The surface this antibody Fv covered on its target, a DUF3194 domain-containing protein from Halobacteria, was mostly helical. It ran along a helix bearing acidic, small and hydrophobic side chains, continued into a short polar stretch, and took in part of another helix near the C-terminus.

Target sequence: MTSDTDADADVGSETDEPSDETVVQTASDAAEGLIFSRYKQSEVRDYDVTITFEDGVLEVDVYLNAPDEEDGPDPERVADDAALAARQAVDELFADGQ

Starting design: VH: QVQLQESGPGLVKPSETLSLTCTVSGFSVVGRNLHWVRQAPGKGLEWLGVIYGGIIPKYNTPFTSRLTISVDTSKNQFSLKLSSVTAADTAVYYCARMGQNGDQHWGQGTLVTVSS VL: EIVLTQSPDFQSVTPKEKVTITCRASQSISNFLHWYQQKPDQSPKLLIKHATTLVSGIPSRFSGSGSGTDFTLTINSLEAEDAATYYCQQIYDVPYTFGQGTKLEIK

Predicted structure:
């Protein structure tokens, strides 16, 4: 489950709450999924999705360098949408009691 | 422990709809990039499609008119429907989670035979 | 659609020998290529991600190289357990196509 860093998921009681690793991976996947639903790999010049989850506070930072063409996606909006998608996925994760 | 498990009828009649469900445990399908891949007996792997973030599907070109991938977050499942099947659709079908960072988990696969 | 052509289709190999399998893309895909191992009646197993990065838990005898259009999977000292079919997959652009596969058998 978790990498070799914290050995948490199986310690003590079974928990209904998502682990920190699950939260981070859910947020990261949602942000990247949004980006690549709008852009091909070839169109993305550079991107970075940084997720931190500390003390129950989720921080999402999406950097995206991609074409800003009149008939294509707006990279600033896509980055904002990706960050929103990450937060919404985590909100849904906690609402399910996972 | 992460698990994905395909389920559905092993036999489907020609012209009907093939319907499969991938049941997921060990992670939530919420926000995930979820794929279907198939393999005809004795043949190679064929990518069918993805549903990005559990919301936005993209399909391999030959399947765009016949394939639907969808997610049911309440059951922690995602599914495949392939309409108008023929014998050429006989294959082992795999569900998988594939992250852009290269993290992957695959189901064990399920054989679907299309036959009269 | 990006076509991946693997070579060879089939190879019979003596244990401990070095094995190379190539994958050629019909256009540049940078490093967006994965290598998989598939044993009979099993799902594919990711070996190498992004052309050169060994996946955690995969033996170090496996390595990947290349970028752009020409990629190589290398097994430096073949073990009996390495008998399998190997696939490359590009993740550069939808559809995320696979190569046709390379079957390795042990002599």
């Amino acid at each position: 489950m978790t990498s070799d860093t914290d050995a948490d998921a199986d310690v003590g009681s079974e928990t209904d709450e998502p682990s920190d690793e699950t939260v981070v991976q859910t947020a990261s996947d949602a942000a990247e999924g949004l980006i690549f639903s709008r852009y091909k790999q070839s169109e993305v010049r550079d991107y970075d999705v940084t997720i931190t989850f500390e003390d129950g506070v989720l921080e999402v930072d999406v950097y995206l360098n991609a074409p800003d063409e009149e008939d294509g996606p707006d990279p600033e909006r896509v980055a904002d949408d990706a960050a929103l998608a990450a937060r919404q996925a985590v909100d849904e994760l906690f609402a399910d009691g996972q | 422990q992460v698990q994905l498990q395909e389920s559905g009828p092993g036999l489907v009649k020609p012209s009907e709809t093939l319907s499969l469900t991938c049941t997921v445990s060990g992670f939530s399908v919420v926000g995930r990039n979820l794929h279907w891949v198939r393999q005809a007996p004795g043949k190679g792997l064929e990518w069918l499609g993805v549903i990005y973030g559990g919301i936005i599907p993209k399909y391999n070109t030959p399947f765009t008119s016949r394939l639907t991938i969808s997610v049911d977050t309440s059951k922690n499942q995602f599914s495949l429907k392939l309409s108008s099947v023929t014998a050429a659709d006989t294959a082992v079908y795999y569900c998988a989670r594939m992250g852009q960072n290269g993290d992957q988990h695959w189901g064990q696969g399920t054989l679907v035979t299309v036959s009269s | 659609e990006i076509v991946l052509t693997q070579s060879p289709d089939f190879q019979s190999v003596t244990p401990k020998e070095k094995v190379t399998i190539t994958c050629r893309a019909s256009q540049s895909i940078s490093n967006f290529l994965h290598w998989y191992q598939q044993k009979p009646d099993q799902s594919p197993k990711l070996l190498i991600k992004h052309a050169t990065t060994l996946v955690s838990g995969i033996p170090s005898r496996f390595s990947g190289s290349g970028s752009g259009t020409d990629f190589t999977l290398t097994i430096n000292s073949l073990e009996a357990e390495d008998a399998a079919t190997y696939y490359c997959q590009q993740i550069y652009d939808v559809p995320y196509t696979f190569g046709q596969g390379t079957k390795l058998e042990i002599k």

Residues are numbered sequentially along each chain, not by an antibody scheme. All structures and binding outcomes here were computed rather than measured.

## VH G26E and V30L

Honestly, the VH G26E and V30L mutant looked like a step backward in predicted binding. The substitutions added a charge and some bulk to CDR-H1. Neither this mutant nor the starting design could be placed reliably on the target, so contacts could not explain the drop. The starting design remained the current lead.

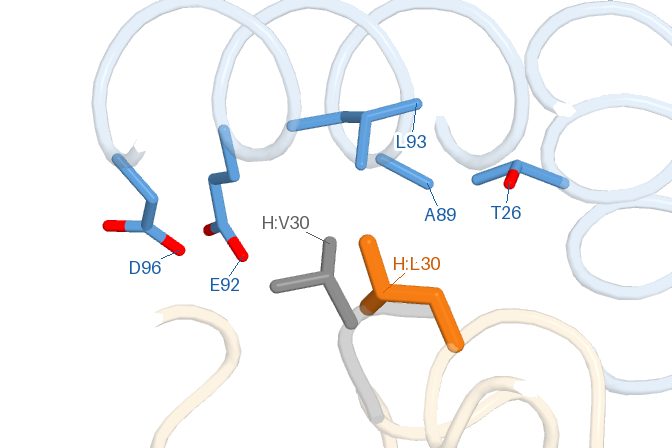
VH V30L near target A89, E92 and L93, with the old side chain in gray, the new one in orange and target residues in blue. These views use one predicted model apiece and draw its polar contacts as dashes; the description keeps to bonds found in a majority of the models.

## VH Q100F and VL F32V

Pairing VH Q100F with VL F32V was predicted to stabilize the complex. The Fv now had a well-defined position, with VH F100 in CDR-H3 against target E32 and F36, and VL V32 in CDR-L1 against target Q41. A phenyl ring plausibly suited the aromatic target F36 better than glutamine did, though this mutant alone could not separate the substitutions. Both were carried forward.

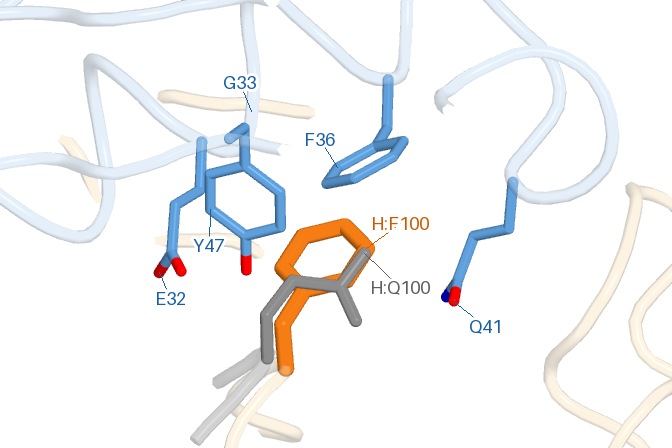
VH Q100F with target E32, G33, F36 and Q41.

## VH F100T and VL D93E

With VH F100T and VL D93E, the complex was expected to form far less readily. Threonine removed the ring that had met target E32 and F36. Glutamate lengthened a CDR-L3 residue that had touched target K40 and hydrogen-bonded to the backbone of target Q41. Either could have cost the Fv its reliable placement, and neither was kept.

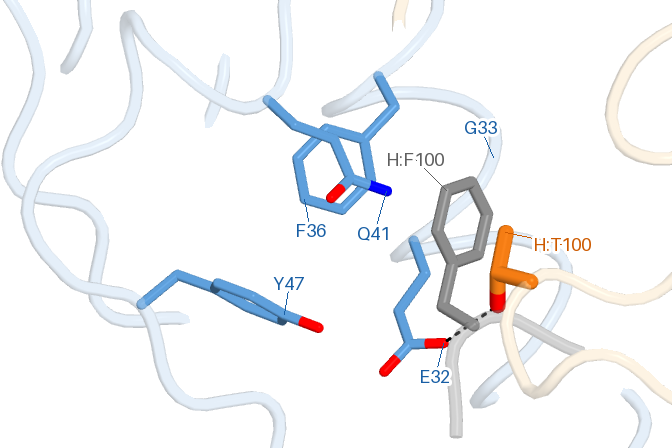
VH F100T with target E32, G33, F36 and Q41.

## VL D93R

The modelled grip of the VL D93R mutant loosened sharply, leaving no trustworthy binding geometry. The aspartate had sat beside target K40, so a long, positive arginine may have been repelled there while also giving up the hydrogen bond to target Q41. Aspartate stayed.

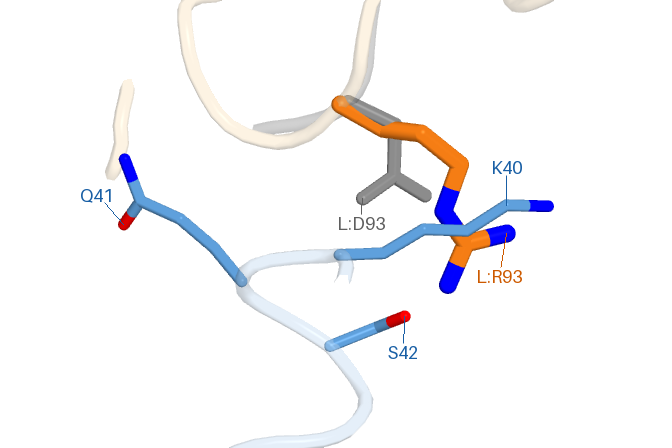
VL D93R, laid onto the earlier design's pose, with target K40, Q41 and S42.

## VH I56L and K58S

The VH I56L and K58S mutant looked like a setback in the prediction. Both original CDR-H2 residues had rested against target S37, with the lysine also hydrogen-bonding to its backbone. Serine may have been too short to reach, or leucine the wrong shape, but the mutant's placement was too uncertain to tell. The pair was dropped.

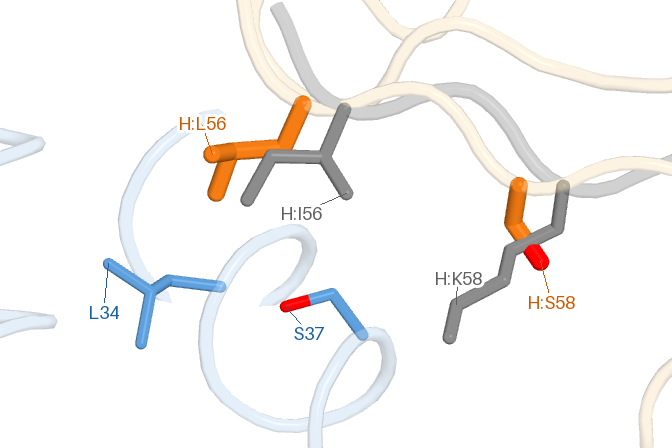
VH I56L and K58S with target L34 and S37.

## VH G31H and Y52H

The computed outcome of VH G31H plus Y52H was a much less stable complex. In the current lead, VH G31 made a backbone-to-backbone hydrogen bond with target A30, an approach that probably left little room for a side chain. VH Y52 covered target G33, F36 and S37, which a smaller, more polar histidine might do poorly. The mutant found no clear position and was set aside.

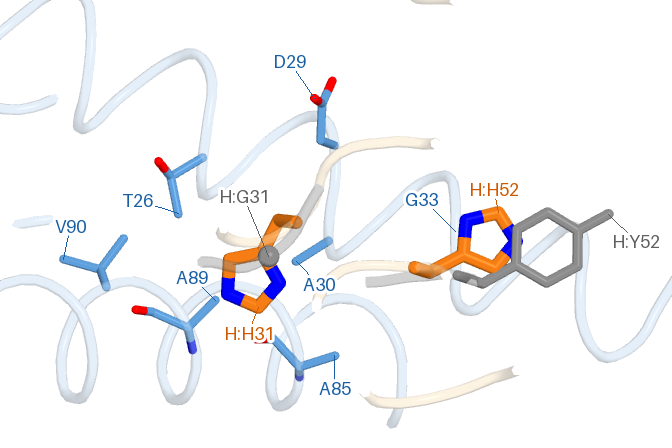
VH G31H and Y52H, laid onto the earlier design's pose, with target D29, A30, G33 and A89.

## VH R97K and F100V

After VH R97K and F100V, the complex was predicted to assemble much less readily, and its geometry became uncertain. VH R97 had formed a salt bridge with target D29. Lysine kept the charge but lacked arginine's reach and forked tip, while valine offered target F36 much less surface than phenylalanine had. The two effects could not be separated, and the current lead stood.

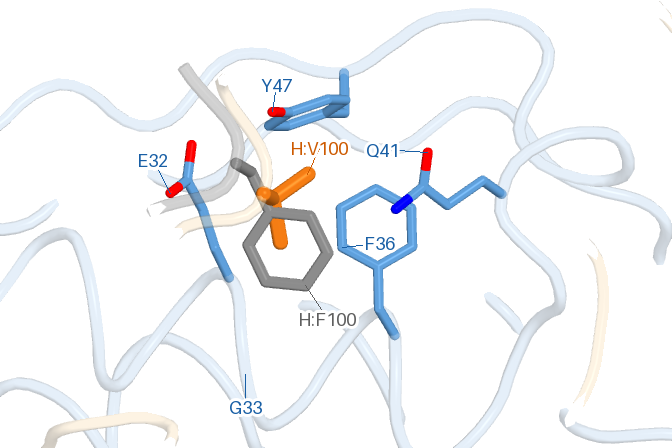
VH F100V with target E32, G33, F36 and Q41.

## VH I56F and VL D93P

The predicted hold of the VH I56F and VL D93P mutant weakened greatly. Phenylalanine may have crowded target S37, while proline removed the negative charge beside target K40 and constrained the CDR-L3 backbone. Without a dependable structure these remained guesses, and both substitutions were discarded.

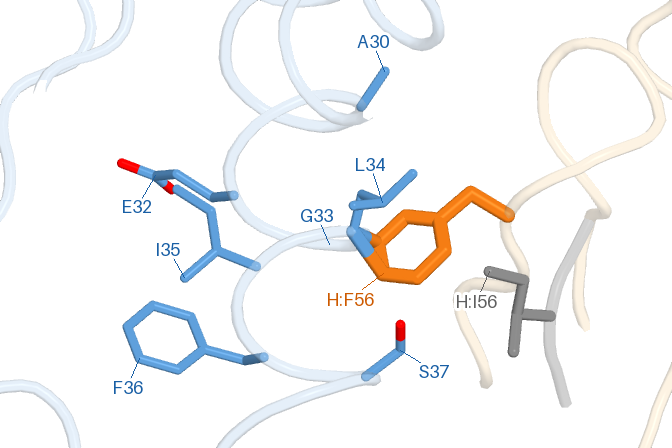
VH I56F with target G33, L34, F36 and S37.

## VL I91V

The VL I91V mutant looked like an improvement in predicted binding. This CDR-L3 residue hydrogen-bonded to target Q41 through its backbone both before and after. Elsewhere, VL D93 gained hydrogen bonds to the side chain and backbone of target S42, and VH R32 bonded to target T26, although VH V30 lost touch with target L93. Trimming the side chain may have let the loop settle more comfortably. This mutant became the current lead.

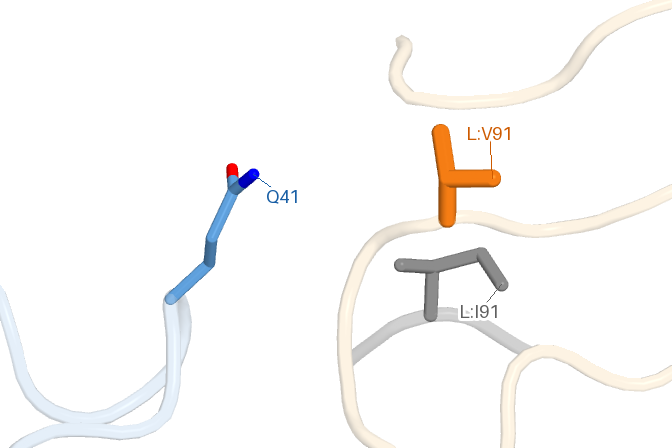
VL I91V with target Q41.

## VH R32G

VH R32G strongly destabilized the modelled complex. The arginine had lain against target T26 and D29, hydrogen-bonding to the first and forming a salt bridge with the second, whereas glycine made no lasting contact. Neighbouring VH N33 lost its bond to the target D29 backbone, and CDR-L3 lost some contact with target Q41 and S42. The arginine seemed to help seat the whole Fv, and it was retained.

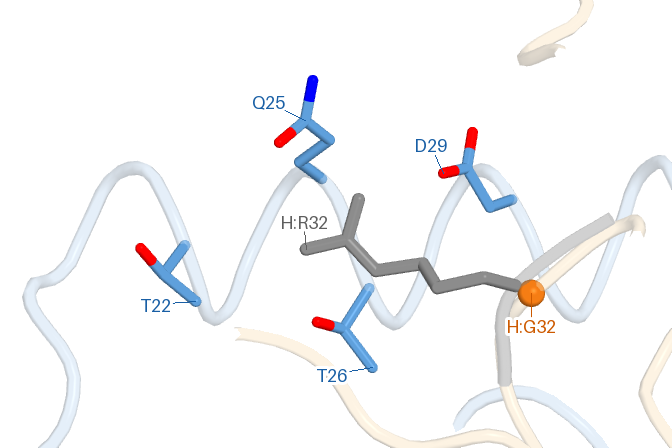
VH R32G with target Q25, T26 and D29.

## VH Y52I

Given VH Y52I, the Fv was expected to engage the target far less readily, and it could no longer be positioned with confidence. Tyrosine had spanned target G33, F36 and S37. A glycine leaves a flat opening on a helix, which a broad ring probably covered better than a short, branched isoleucine could. Tyrosine stayed.

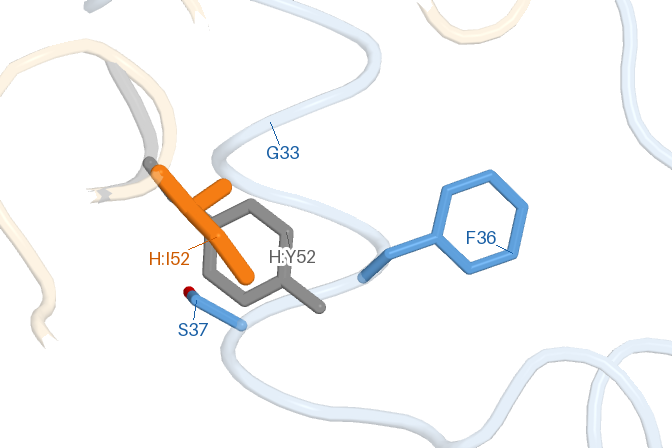
VH Y52I with target G33, F36 and S37.

## VL V32F

The computed grip of the VL V32F mutant neither tightened nor loosened appreciably. Valine only grazed target Q41 in the current lead. The restored phenylalanine met it more fully, but VL D93 lost its bond to the target S42 backbone. This reversal suggested that VH Q100F had supplied the gain in the earlier pairing with VL F32V. Valine remained in place.

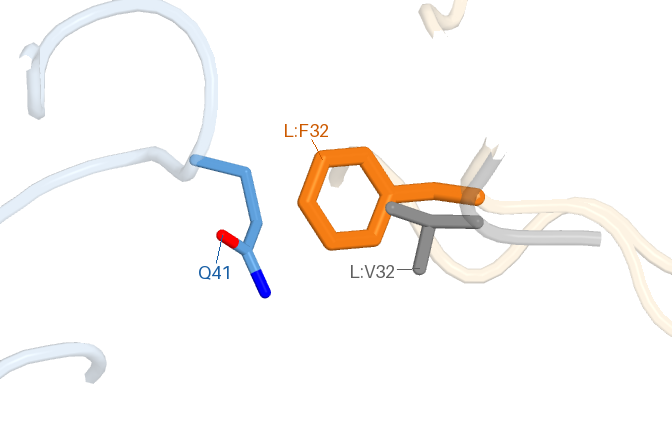
VL V32F with target Q41.

## VL Y92D

Honestly, the VL Y92D mutant looked like a large improvement in predicted binding. Tyrosine had leaned on target Q41 and S42 and made a backbone-to-backbone hydrogen bond with Q41. Aspartate kept that bond and the S42 contact, then added hydrogen bonds to both target residues' backbones and to the serine side chain. A compact carboxylate accepts bonds well from backbone amides and hydroxyls, which likely suited this polar stretch.

The Fv also shifted. VH F100 reached target G33 and Q41, and VH V30 regained target L93. In exchange, VH R32 lost its bond to target T26, VH K58 its packing against target S37, and VL D93 its bond to the target Q41 backbone. The mutant became the current lead.

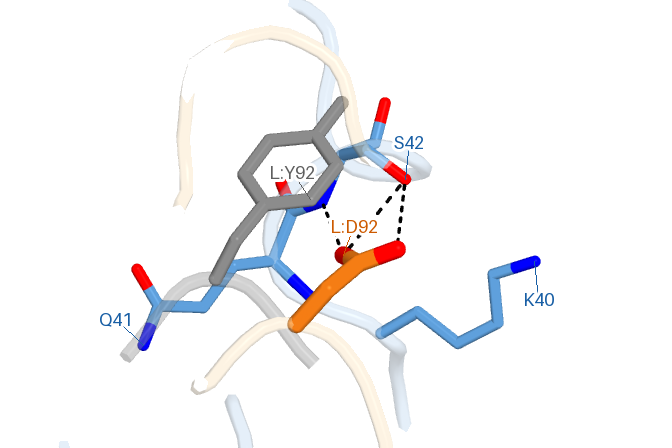
VL Y92D with target K40, Q41 and S42.

## VH R32F

The predicted outcome of VH R32F was a less stable complex. Phenylalanine still lay against target Q25 and D29 but could not form the salt bridge. VH S28 picked up target Q98, while VH V30, N33 and Y52 lost contacts with target L93, D29 and F36, respectively. Bulk apparently replaced only part of what arginine offered, and the substitution was not kept.

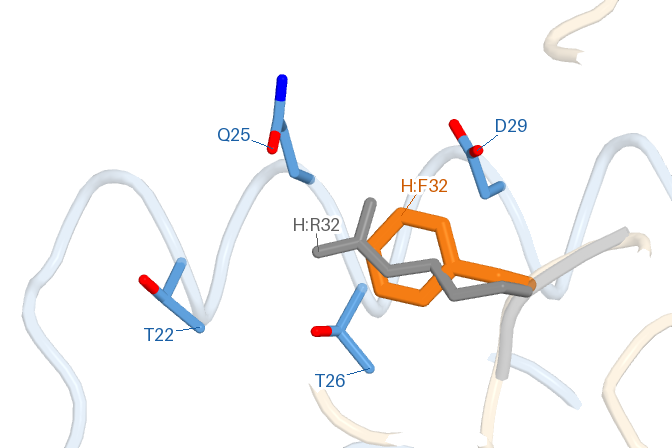
VH R32F with target Q25, T26 and D29.

## VH Y52R

With VH Y52R, the complex was expected to form less readily. Arginine still touched target G33, F36 and S37 and even added a hydrogen bond to the F36 backbone, while framework residue VH T73 lost its bond to target E92. That trade did not clearly explain the decline, though a flexible, charged chain may have fitted this patch less well than a rigid ring. The current lead was unchanged.

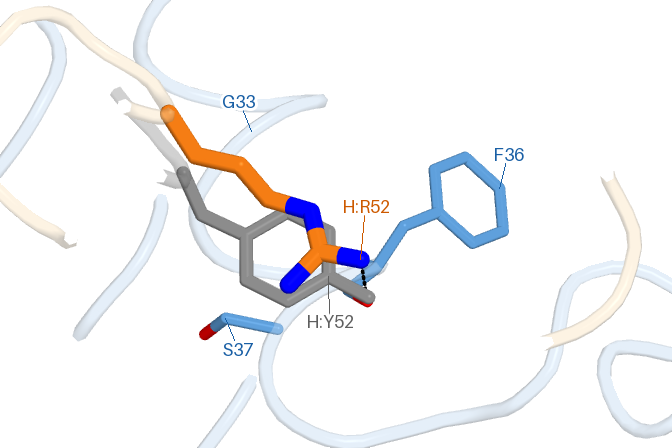
VH Y52R with target G33, F36 and S37.

## VH Y52A and F100R

The modelled grip of the VH Y52A and F100R mutant loosened greatly. Alanine reached only target G33. Arginine kept contact with target F36 and hydrogen-bonded to target Q41, but left target E32 and G33 uncovered. VH V30, I56 and K58 gained contacts, while VH N33 and VL V91 lost hydrogen bonds. Removing both rings around target F36 probably outweighed the gains, and neither substitution went forward.

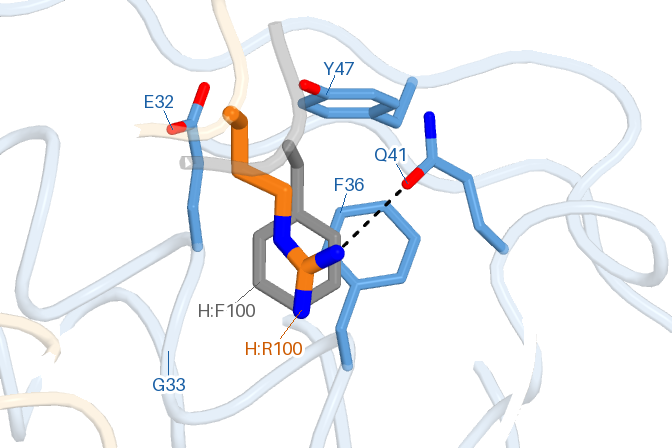
VH F100R with target E32, G33, F36 and Q41.

## VL V32Y

The VL V32Y mutant looked like a wash in the prediction. Tyrosine kept valine's contact with target Q41 and extended to target S42, and VH K58 returned to target S37. As with phenylalanine here, extra contact brought no clear benefit, so valine stayed.

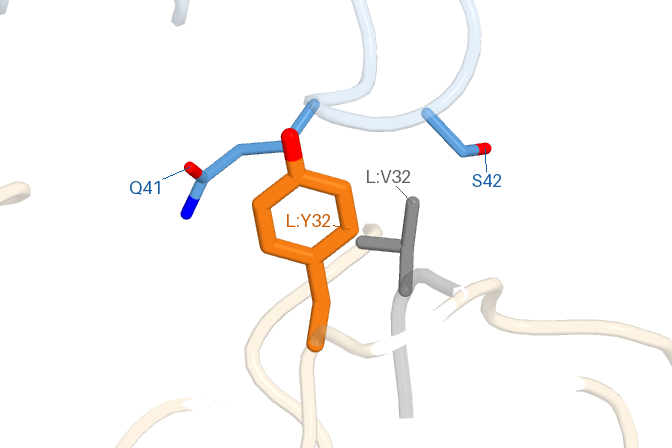
VL V32Y with target Q41 and S42.

## What the predictions favored

The best design overall was the VL Y92D mutant, which also carried VH Q100F, VL F32V and VL I91V. Its predicted binding was far better than the starting design's, and its interface was modelled with confidence.

Final design: VH: QVQLQESGPGLVKPSETLSLTCTVSGFSVVGRNLHWVRQAPGKGLEWLGVIYGGIIPKYNTPFTSRLTISVDTSKNQFSLKLSSVTAADTAVYYCARMGFNGDQHWGQGTLVTVSS VL: EIVLTQSPDFQSVTPKEKVTITCRASQSISNVLHWYQQKPDQSPKLLIKHATTLVSGIPSRFSGSGSGTDFTLTINSLEAEDAATYYCQQVDDVPYTFGQGTKLEIK

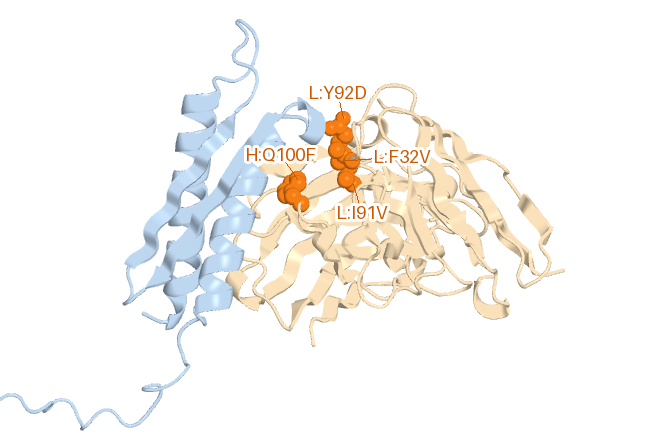
The final complex, with the target in pale blue, the binder in pale orange and side chains that differ from the start as orange spheres.

Around target G33 and F36, the predictions favored large aromatic rings: tyrosine at VH 52 and phenylalanine at VH 100. At target D29 they favored positive charge, supplied by VH R32 and R97, though only R32 was tested alone. VH G31 and N33 hydrogen-bonded to the nearby target backbone, while VH V30 and T73 reached the C-terminal helix.

Along target K40 to S42, they favored a compact, acidic CDR-L3, with valine at VL 91 and aspartates at VL 92 and 93. VL 32 was permissive, accepting valine, phenylalanine or tyrosine about equally. The changes to avoid, by these predictions, were swapping the VH rings for smaller or charged side chains, removing the VH R32 salt bridge, and placing a positive residue at VL 93 beside target K40.